# Reshaping a minibinder against sarcosine oxidase from unclassified Bradyrhizobium

Target sequence: MALSSIEIFNLSFLPRSGFKGGGTLSAMQARGLTFENQPNRAFRQDDGTLCLVLAATEVFLLGSLGGNNTRLEELETTWHIEDAKGSYLMPRCHTHAWFALEGDRVPEMLAKLCAVDFRPSVFGDLSIAQTSVARLNSIVLRADLEKRRIYHLLADSTCSSYMLACLKDAAEEFGGRVKDAERLLS

Starting binder: SEEKEEKVEKAIKILEDMYENGVIDKELFEFAKELLKDEETFEEEYSLLKGSSQKAIFKYIYDYFPLN

The predicted pose of the binder on its target:
């Protein structure tokens, strides 16, 4: 095939945060986040950020490329361990590599690296899979940009180069290329 | 000193709460408790941790409990 159907974006520069503990969902709602207690679901926020409910006791917060990240950043700067009340800040900005994948053949590409079925018929918008990708513990999220189907992959930042190499190798069959993140704004 | 003993006692309660709430696993919990016994080993133990998440949590716990 002469035309690439897969584009890879590195979003690791975007802010992220997280909170863990038995009091986490109540604490996040008190801070103005909107979501439901539905593990492995993501919830769009009015500022463009995403709240990933990884478990009843854990959220992972993703910054927005085109939105407003002020609230996300303030969650960290206004948090104090003395006031934790069963919910502890988990600094996520530098602990995870973050890639986004776009293309009709992304589910086929991911099948080379992961046992979970990511076809759009069975893996809906705002679904999360916590699973092994390229032998690394990973978070895979589908979070569409209007009609653009986008998959997000987060893995330990110490393995960023390895994961990127695996993604590029897996995407080669489909003409995959690393592209500037700004293309997600268009 | 009495101030140091109070900090250590508070640190242990926080570590216990984090462990009970599933914030840290048993390995990191026991590791952090051993750190409270010997401040000089932090840099060596920190370098041995695998994975950015464990390093961030360990340093975060250490920064709260400034034993030096």
């Amino acid at each position: 095939m002469a035309l690439s159907s897969i584009e890879i974006f590195n979003l690791s520069f975007l802010p992220r945060s997280g909170f863990k503990g038995g009091g986490t969902l109540s604490a996040m709602q008190a801070r103005g986040l909107t979501f439901e207690n539905q593990p492995n679901r993501a919830f769009r926020q009015d500022d463009g950020t995403l709240c990933l409910v990884l478990a009843a006791t854990e959220v992972f917060l993703l910054g927005s490329l085109g939105g407003n990240n002020t609230r996300l950043e303030e969650l960290e700067t206004t948090w104090h361990i003395e006031d934790a009340k069963g919910s502890y800040l988990m600094p996520r900005c530098h602990t995870h590599a973050w890639f986004a994948l776009e293309g009709d053949r992304v589910p086929e590409m991911l099948a080379k690296l992961c046992a979970v079925d990511f076809r759009p018929s069975v893996f809906g918008d705002l679904s999360i899979a916590q699973t092994s990708v390229a032998r690394l513990n990973s978070i895979v999220l589908r979070a569409d940009l209007e009609k653009r189907r986008i998959y997000h992959l987060l893995a330990d930042s110490t393995c960023s180069s390895y994961m990127l190499a695996c993604l590029k190798d897996a995407a080669e069959e489909f003409g995959g290329r690393v592209k500037d993140a700004e293309r997600l704004l268009s | 000193s009495e101030e140091k003993e109070e900090k250590v006692e508070k640190a242990i309660k926080i570590l216990e709460d984090m462990y009970e709430n599933g914030v840290i696993d048993k390995e990191l919990f026991e590791f952090a408790k051993e750190l409270l016994k010997d401040e000089e080993t932090f840099e060596e133990e920190y370098s041995l941790l695998k994975g950015s998440s464990q390093k961030a949590i360990f340093k975060y716990i250490y920064d709260y409990f400034p034993l030096n």

All structures and binding outcomes here are predictions, with no measured affinities behind them.

## The flanking helices and the loop at binder position 23

The first candidate combined Asn21Gln, Thr41Ser, Ser53Glu and Pro66Phe. The short version: likely better binding. In helix 1, Gln21 kept a hydrogen bond to the backbone of target Gly22 and also reached target Gly86. In helix 4, Ser53 had only grazed the target, whereas Glu53 lay against its Met90 and formed a salt bridge with its Arg92, despite the like-charged target Glu58 nearby. Binder positions 41 and 66 made no lasting contact. The longer side chains plausibly helped, and all four replacements entered the reference, the best design so far.

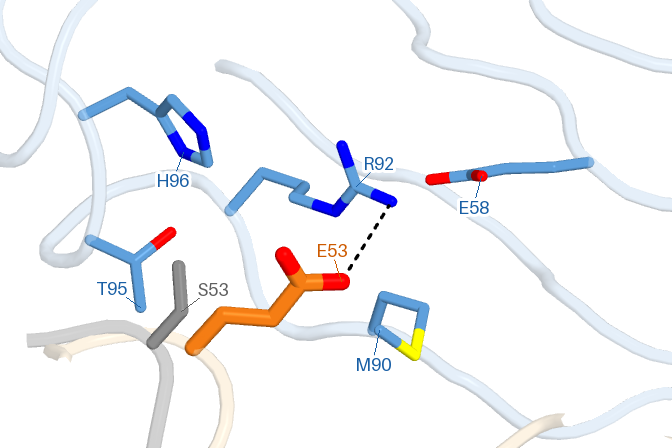
Ser53Glu near target Glu58, Met90 and Arg92, with the old side chain gray, the new one orange and target residues blue. Throughout, dashed lines are the polar contacts of just the one model drawn; the text goes by what most predictions agree on, which may be fewer bonds.

With Val23Ala, Ile57Phe, Tyr60Trp and Tyr64Ser, the target was predicted to find the binder a looser partner. Ala23 still met target Lys20 and Tyr88, adding a backbone hydrogen bond to the lysine, and Phe57 still met target Met90. However, Trp60 traded target Leu89 for Pro91, and little Ser64 gave up the tyrosine's hold on target Ile81 and Glu82. Those losses may have outweighed the gains, and the reference stayed.

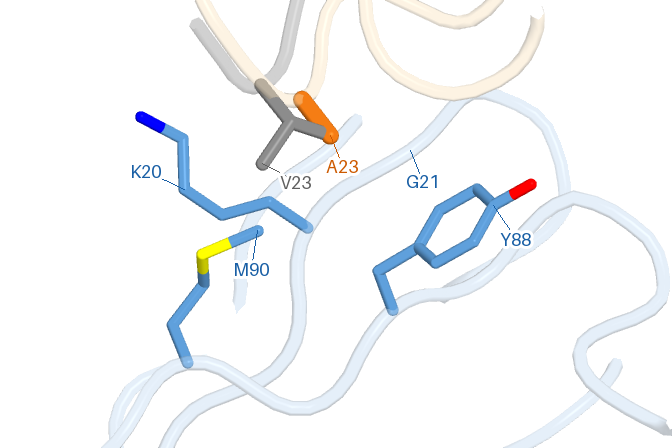
Val23Ala beside target Lys20, Tyr88 and Met90.

Taking on Glu2Lys, Gln21Asn, Phe31Leu and Glu40Leu brought a predicted loss of binding. Only binder position 21 touched the target, and the shorter asparagine now merely brushed the glycines that glutamine had engaged. Reach may have mattered there, although the distant replacements could also have contributed. None was kept.

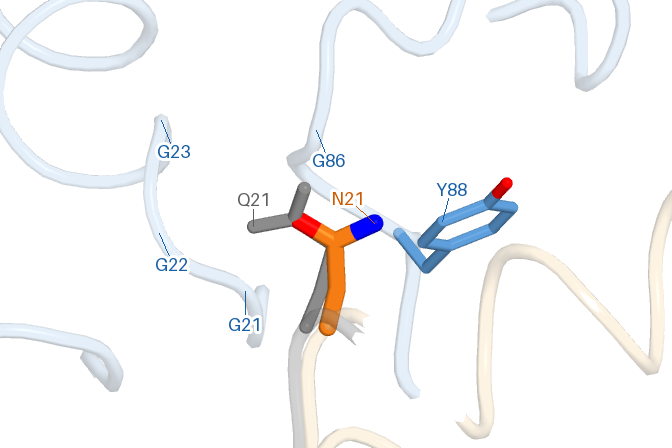
Gln21Asn near target Gly21, Gly22 and Gly86.

For Ile14Val, Asp17Glu, Ser52Thr and Ile57Lys, the verdict was likely much worse binding. The complex could not be modelled reliably, leaving only the old contacts as clues. Binder Ile14 had rested on target Ile81, Asp17 had hydrogen-bonded to target Tyr88, and Ser52 to target Asp156 and Ser157. Putting a charged lysine where Ile57 had met the greasy target Met90 was one possible cost, and the set was dropped.

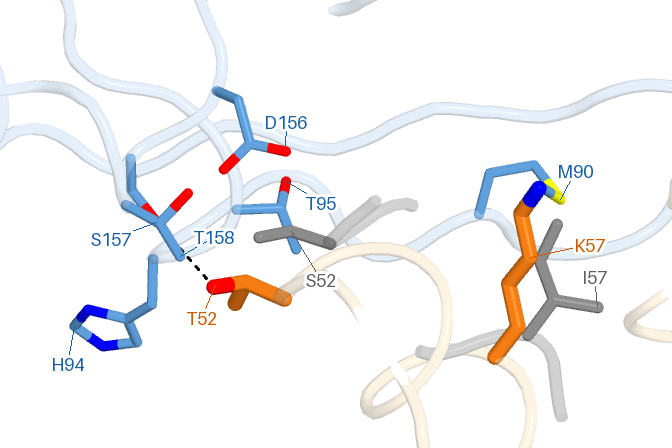
Ser52Thr and Ile57Lys near target Met90, Thr95 and Asp156.

Engineering in Gln21Leu, Glu53Asn, Ala56Tyr and Tyr64Asn made the binder a far looser partner in the prediction, with no dependable placement on the target. Leucine lacked the amide for bonding to target Gly22, and neutral Asn53 could not form a salt bridge. Tyr56 added bulk near target Pro91 and Thr95, while Asn64 removed a contacting ring. Any of these could have hurt, and the reference stood.

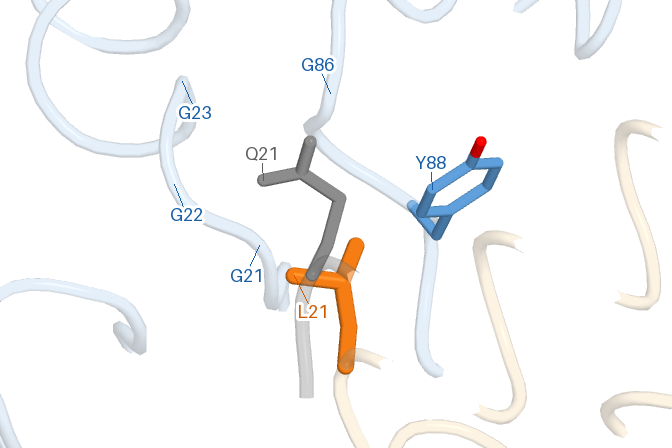
Gln21Leu beside target Gly22, Gly86 and Tyr88.

## A binder loop away from the contact surface

When the binder took on Asp38Ser alone, the computed result was an improvement in binding. Neither residue made steady contact with the target. Elsewhere, binder Tyr60 gained a hydrogen bond to the backbone of target Leu89 and a contact with target Pro91. The effect was presumably indirect, though the contacts did not reveal its route. Ser38 joined the reference.

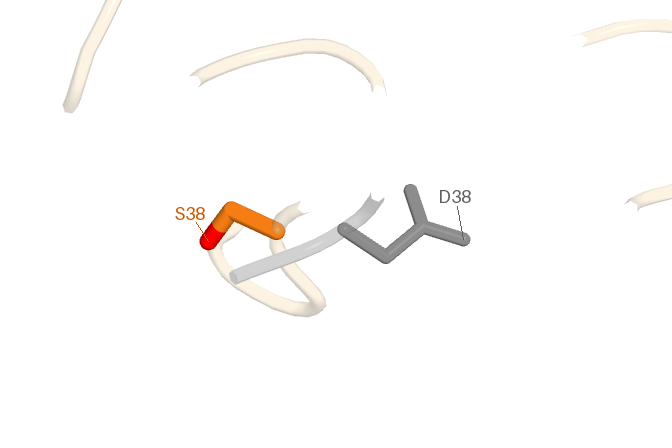
Asp38Ser, with no target residue close enough to be drawn.

## The surface from target Tyr88 to Asp156

The short version for Asp17Gly, Gln21Leu, Val23Asp and Ser52Arg: likely far worse binding. No trustworthy complex emerged. Glycine removed the side chain that had bonded to target Tyr88, and it tends to loosen helices. Asp23 put a charge where valine had nestled against that ring and target Lys20. Leu21 again lacked an amide, and Arg52 brought a long, charged side chain to the site by target Asp156. All were discarded.

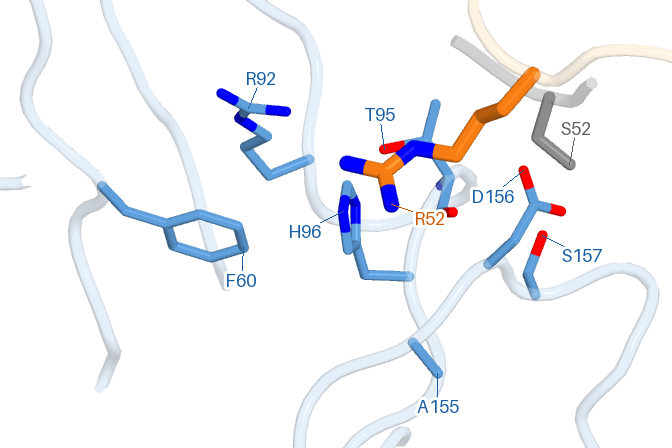
Ser52Arg, overlaid on the reference pose, near target Arg92, Thr95, Asp156 and Ser157.

Given Gln21Met, Val23Ile, Ser52Tyr and Glu53Asn, the binder was expected to be a much looser partner, and its position was again uncertain. Ile23 preserved valine's hydrophobic character, but Tyr52 placed a large ring where serine had met target Thr95. Met21 and Asn53 gave up the groups that had paired with target Gly22 and Arg92, which may have been costly. The reference was retained.

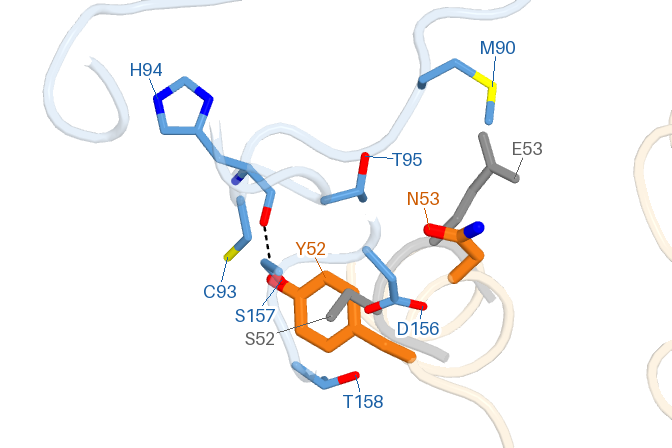
Ser52Tyr and Glu53Asn near target Met90, Thr95 and Asp156.

Adopting Ile14Ala, Asp17Asn, Met18Leu and Tyr64Met led to a large predicted loss of binding, with no credible binding geometry. Binder Ile14 and Tyr64 had both leaned on target Ile81, while Asp17 and Met18 had shared target Tyr88. Altering both patches together may have left too little support, so nothing carried forward.

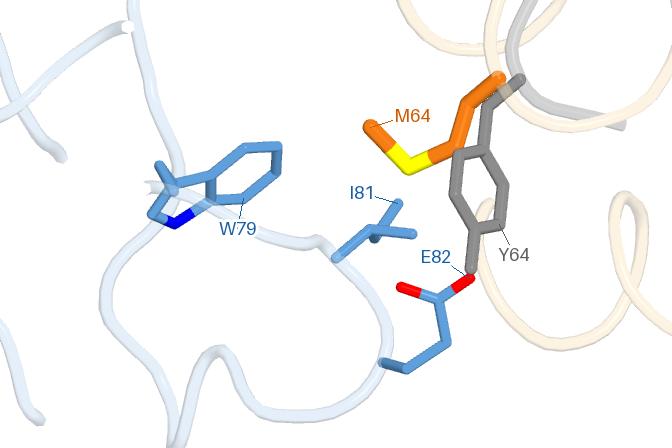
Tyr64Met near target Trp79, Ile81 and Glu82.

For Asp17Asn, Glu53Asp, Ile61Arg and Tyr64Pro, the outlook was likely much worse binding, and the fit was unresolved. Asn17 removed the charge beside target Tyr88, and Asp53 had less reach toward target Arg92. Arg61 added charge near the hydrophobic target Ile81, while Pro64 removed a ring and risked distorting helix 4. The set was dropped without a clear culprit.

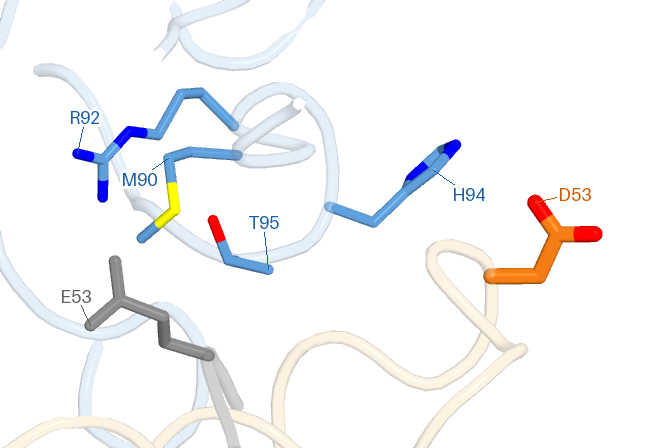
Glu53Asp, overlaid on the reference pose, near target Met90 and Arg92.

With Asp17Tyr, Gln21Asn, Glu53Ser and Ala56Glu, the target was forecast to find a far looser partner, one that could not be placed with assurance. Binder positions 21 and 53 reverted to their shorter starting residues. Tyr17 replaced the carboxylate beside target Tyr88, and Glu56 put a charge where alanine had touched target Pro91. Their separate effects remained unknown, and the reference stayed.

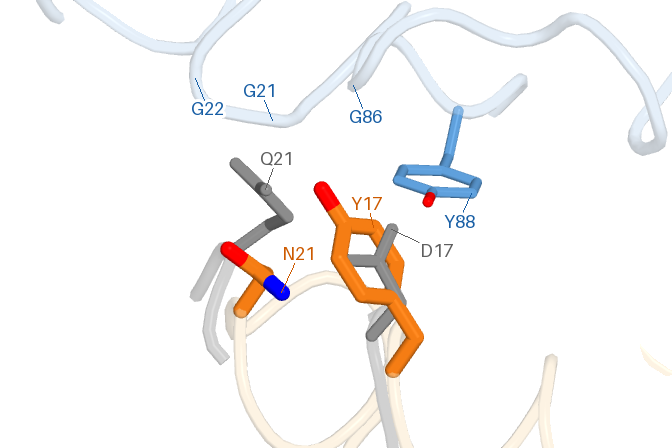
Asp17Tyr and Gln21Asn near target Gly22, Gly86 and Tyr88.

## The turn facing target Lys20

Introducing Gly22Ser into the binder gave a predicted loss of binding. The glycine's backbone had been able to hydrogen-bond to target Lys20, which serine only skimmed. Glycine tolerates backbone angles that strain other residues, so it probably suited this turn after helix 1, and it was kept.

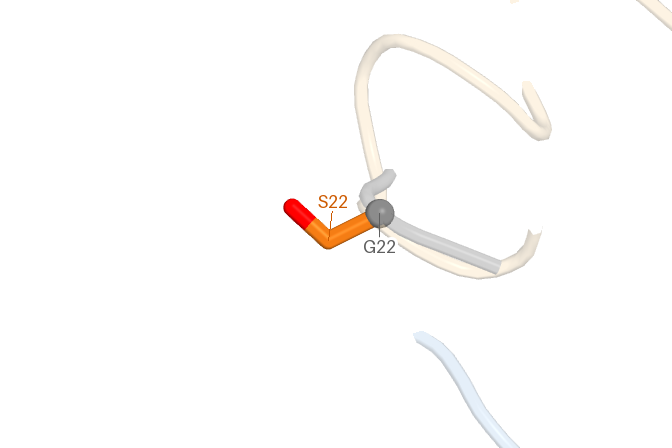
Gly22Ser in the binder, with no target residue close enough to be drawn.

## Along binder helix 4

The short version for Tyr60Trp alone: likely worse binding. Tyrosine had touched target Trp79, Ile81, Leu89 and Pro91 and hydrogen-bonded to the Leu89 backbone. Tryptophan retained only the nonpolar contacts with Trp79 and Leu89. Binder Glu53 gained a salt bridge to target Lys20, but this apparently did not offset the larger ring's poorer fit. Tyr60 stayed.

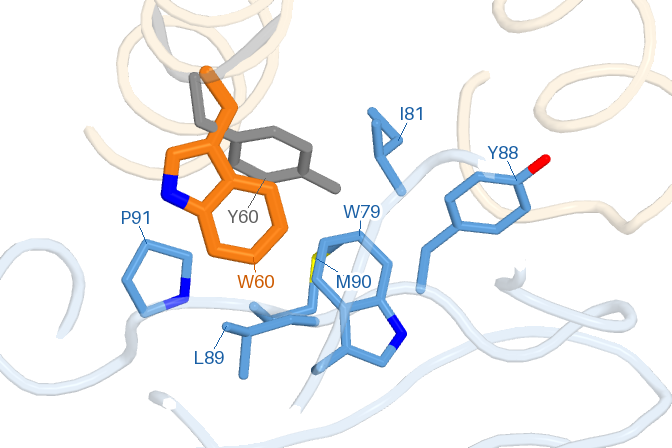
Tyr60Trp among target Trp79, Ile81, Leu89 and Pro91.

With Tyr64Leu engineered in, the modelled binder was a looser partner. Leucine still met target Ile81 but lost both the contact and the hydrogen bond with target Glu82. A nonpolar side chain seemed to do only part of tyrosine's job, and Tyr64 remained.

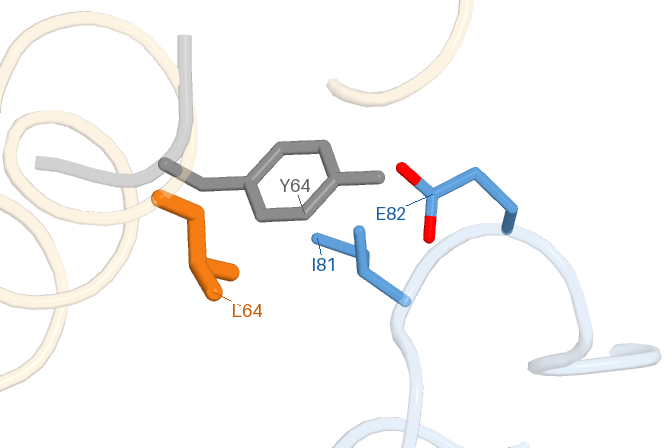
Tyr64Leu beside target Ile81 and Glu82.

Taking on Leu15Phe, Phe31Leu, Glu40Leu and Ser52Ile produced a predicted improvement in binding. Ile52 gave up serine's hydrogen bonds to target Asp156 and Ser157, kept the contact with target Thr95 and added one with target Thr158. Its branched hydrocarbon may have suited the threonines' methyl groups. The other replacements made no steady target contact but could have acted through the fold, so none earned sole credit. All were kept.

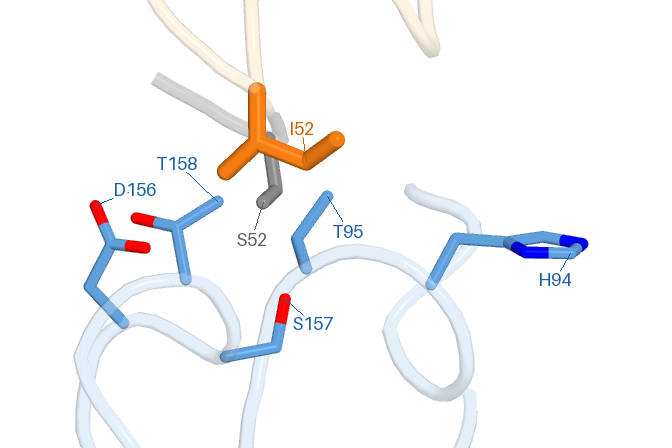
Ser52Ile near target Thr95, Asp156, Ser157 and Thr158.

## The whole interface

This candidate was the best overall, with a confidently modelled interface and far better predicted binding than the start. It carried Leu15Phe, Asn21Gln, Phe31Leu, Asp38Ser, Glu40Leu, Thr41Ser, Ser52Ile, Ser53Glu and Pro66Phe.

Final binder: SEEKEEKVEKAIKIFEDMYEQGVIDKELFELAKELLKSELSFEEEYSLLKGIEQKAIFKYIYDYFFLN

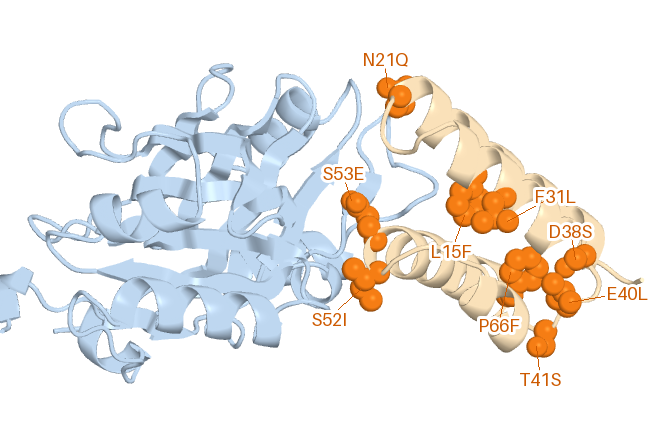
The final complex, with the target pale blue, the binder pale orange and side chains that differ from the start as orange spheres.

The clearest preferences came from single replacements. The predictions favored binder Tyr60 and Tyr64, whose rings covered the target patch around Trp79 and Ile81 while offering hydrogen bonds to its Leu89 backbone and Glu82. They also favored glycine at binder position 22 and serine over aspartate at the distant position 38.

Evidence from grouped replacements was less specific. It favored hydrophobic binder residues at 14 and 61 against target Ile81, and at 57 against target Met90. Binder Asp17, Met18 and Val23 surrounded target Tyr88. A long amide at binder position 21 reached the backbone of target Gly22, a long acid at 53 paired with target Arg92, and isoleucine at 52 fitted against target Thr95 and Thr158.

The predictions argued against tryptophan at binder position 60, leucine at 64 and serine at 22. More tentatively, they discouraged shortening Gln21 or Glu53, replacing Asp17, and putting charges into the hydrophobic contacts.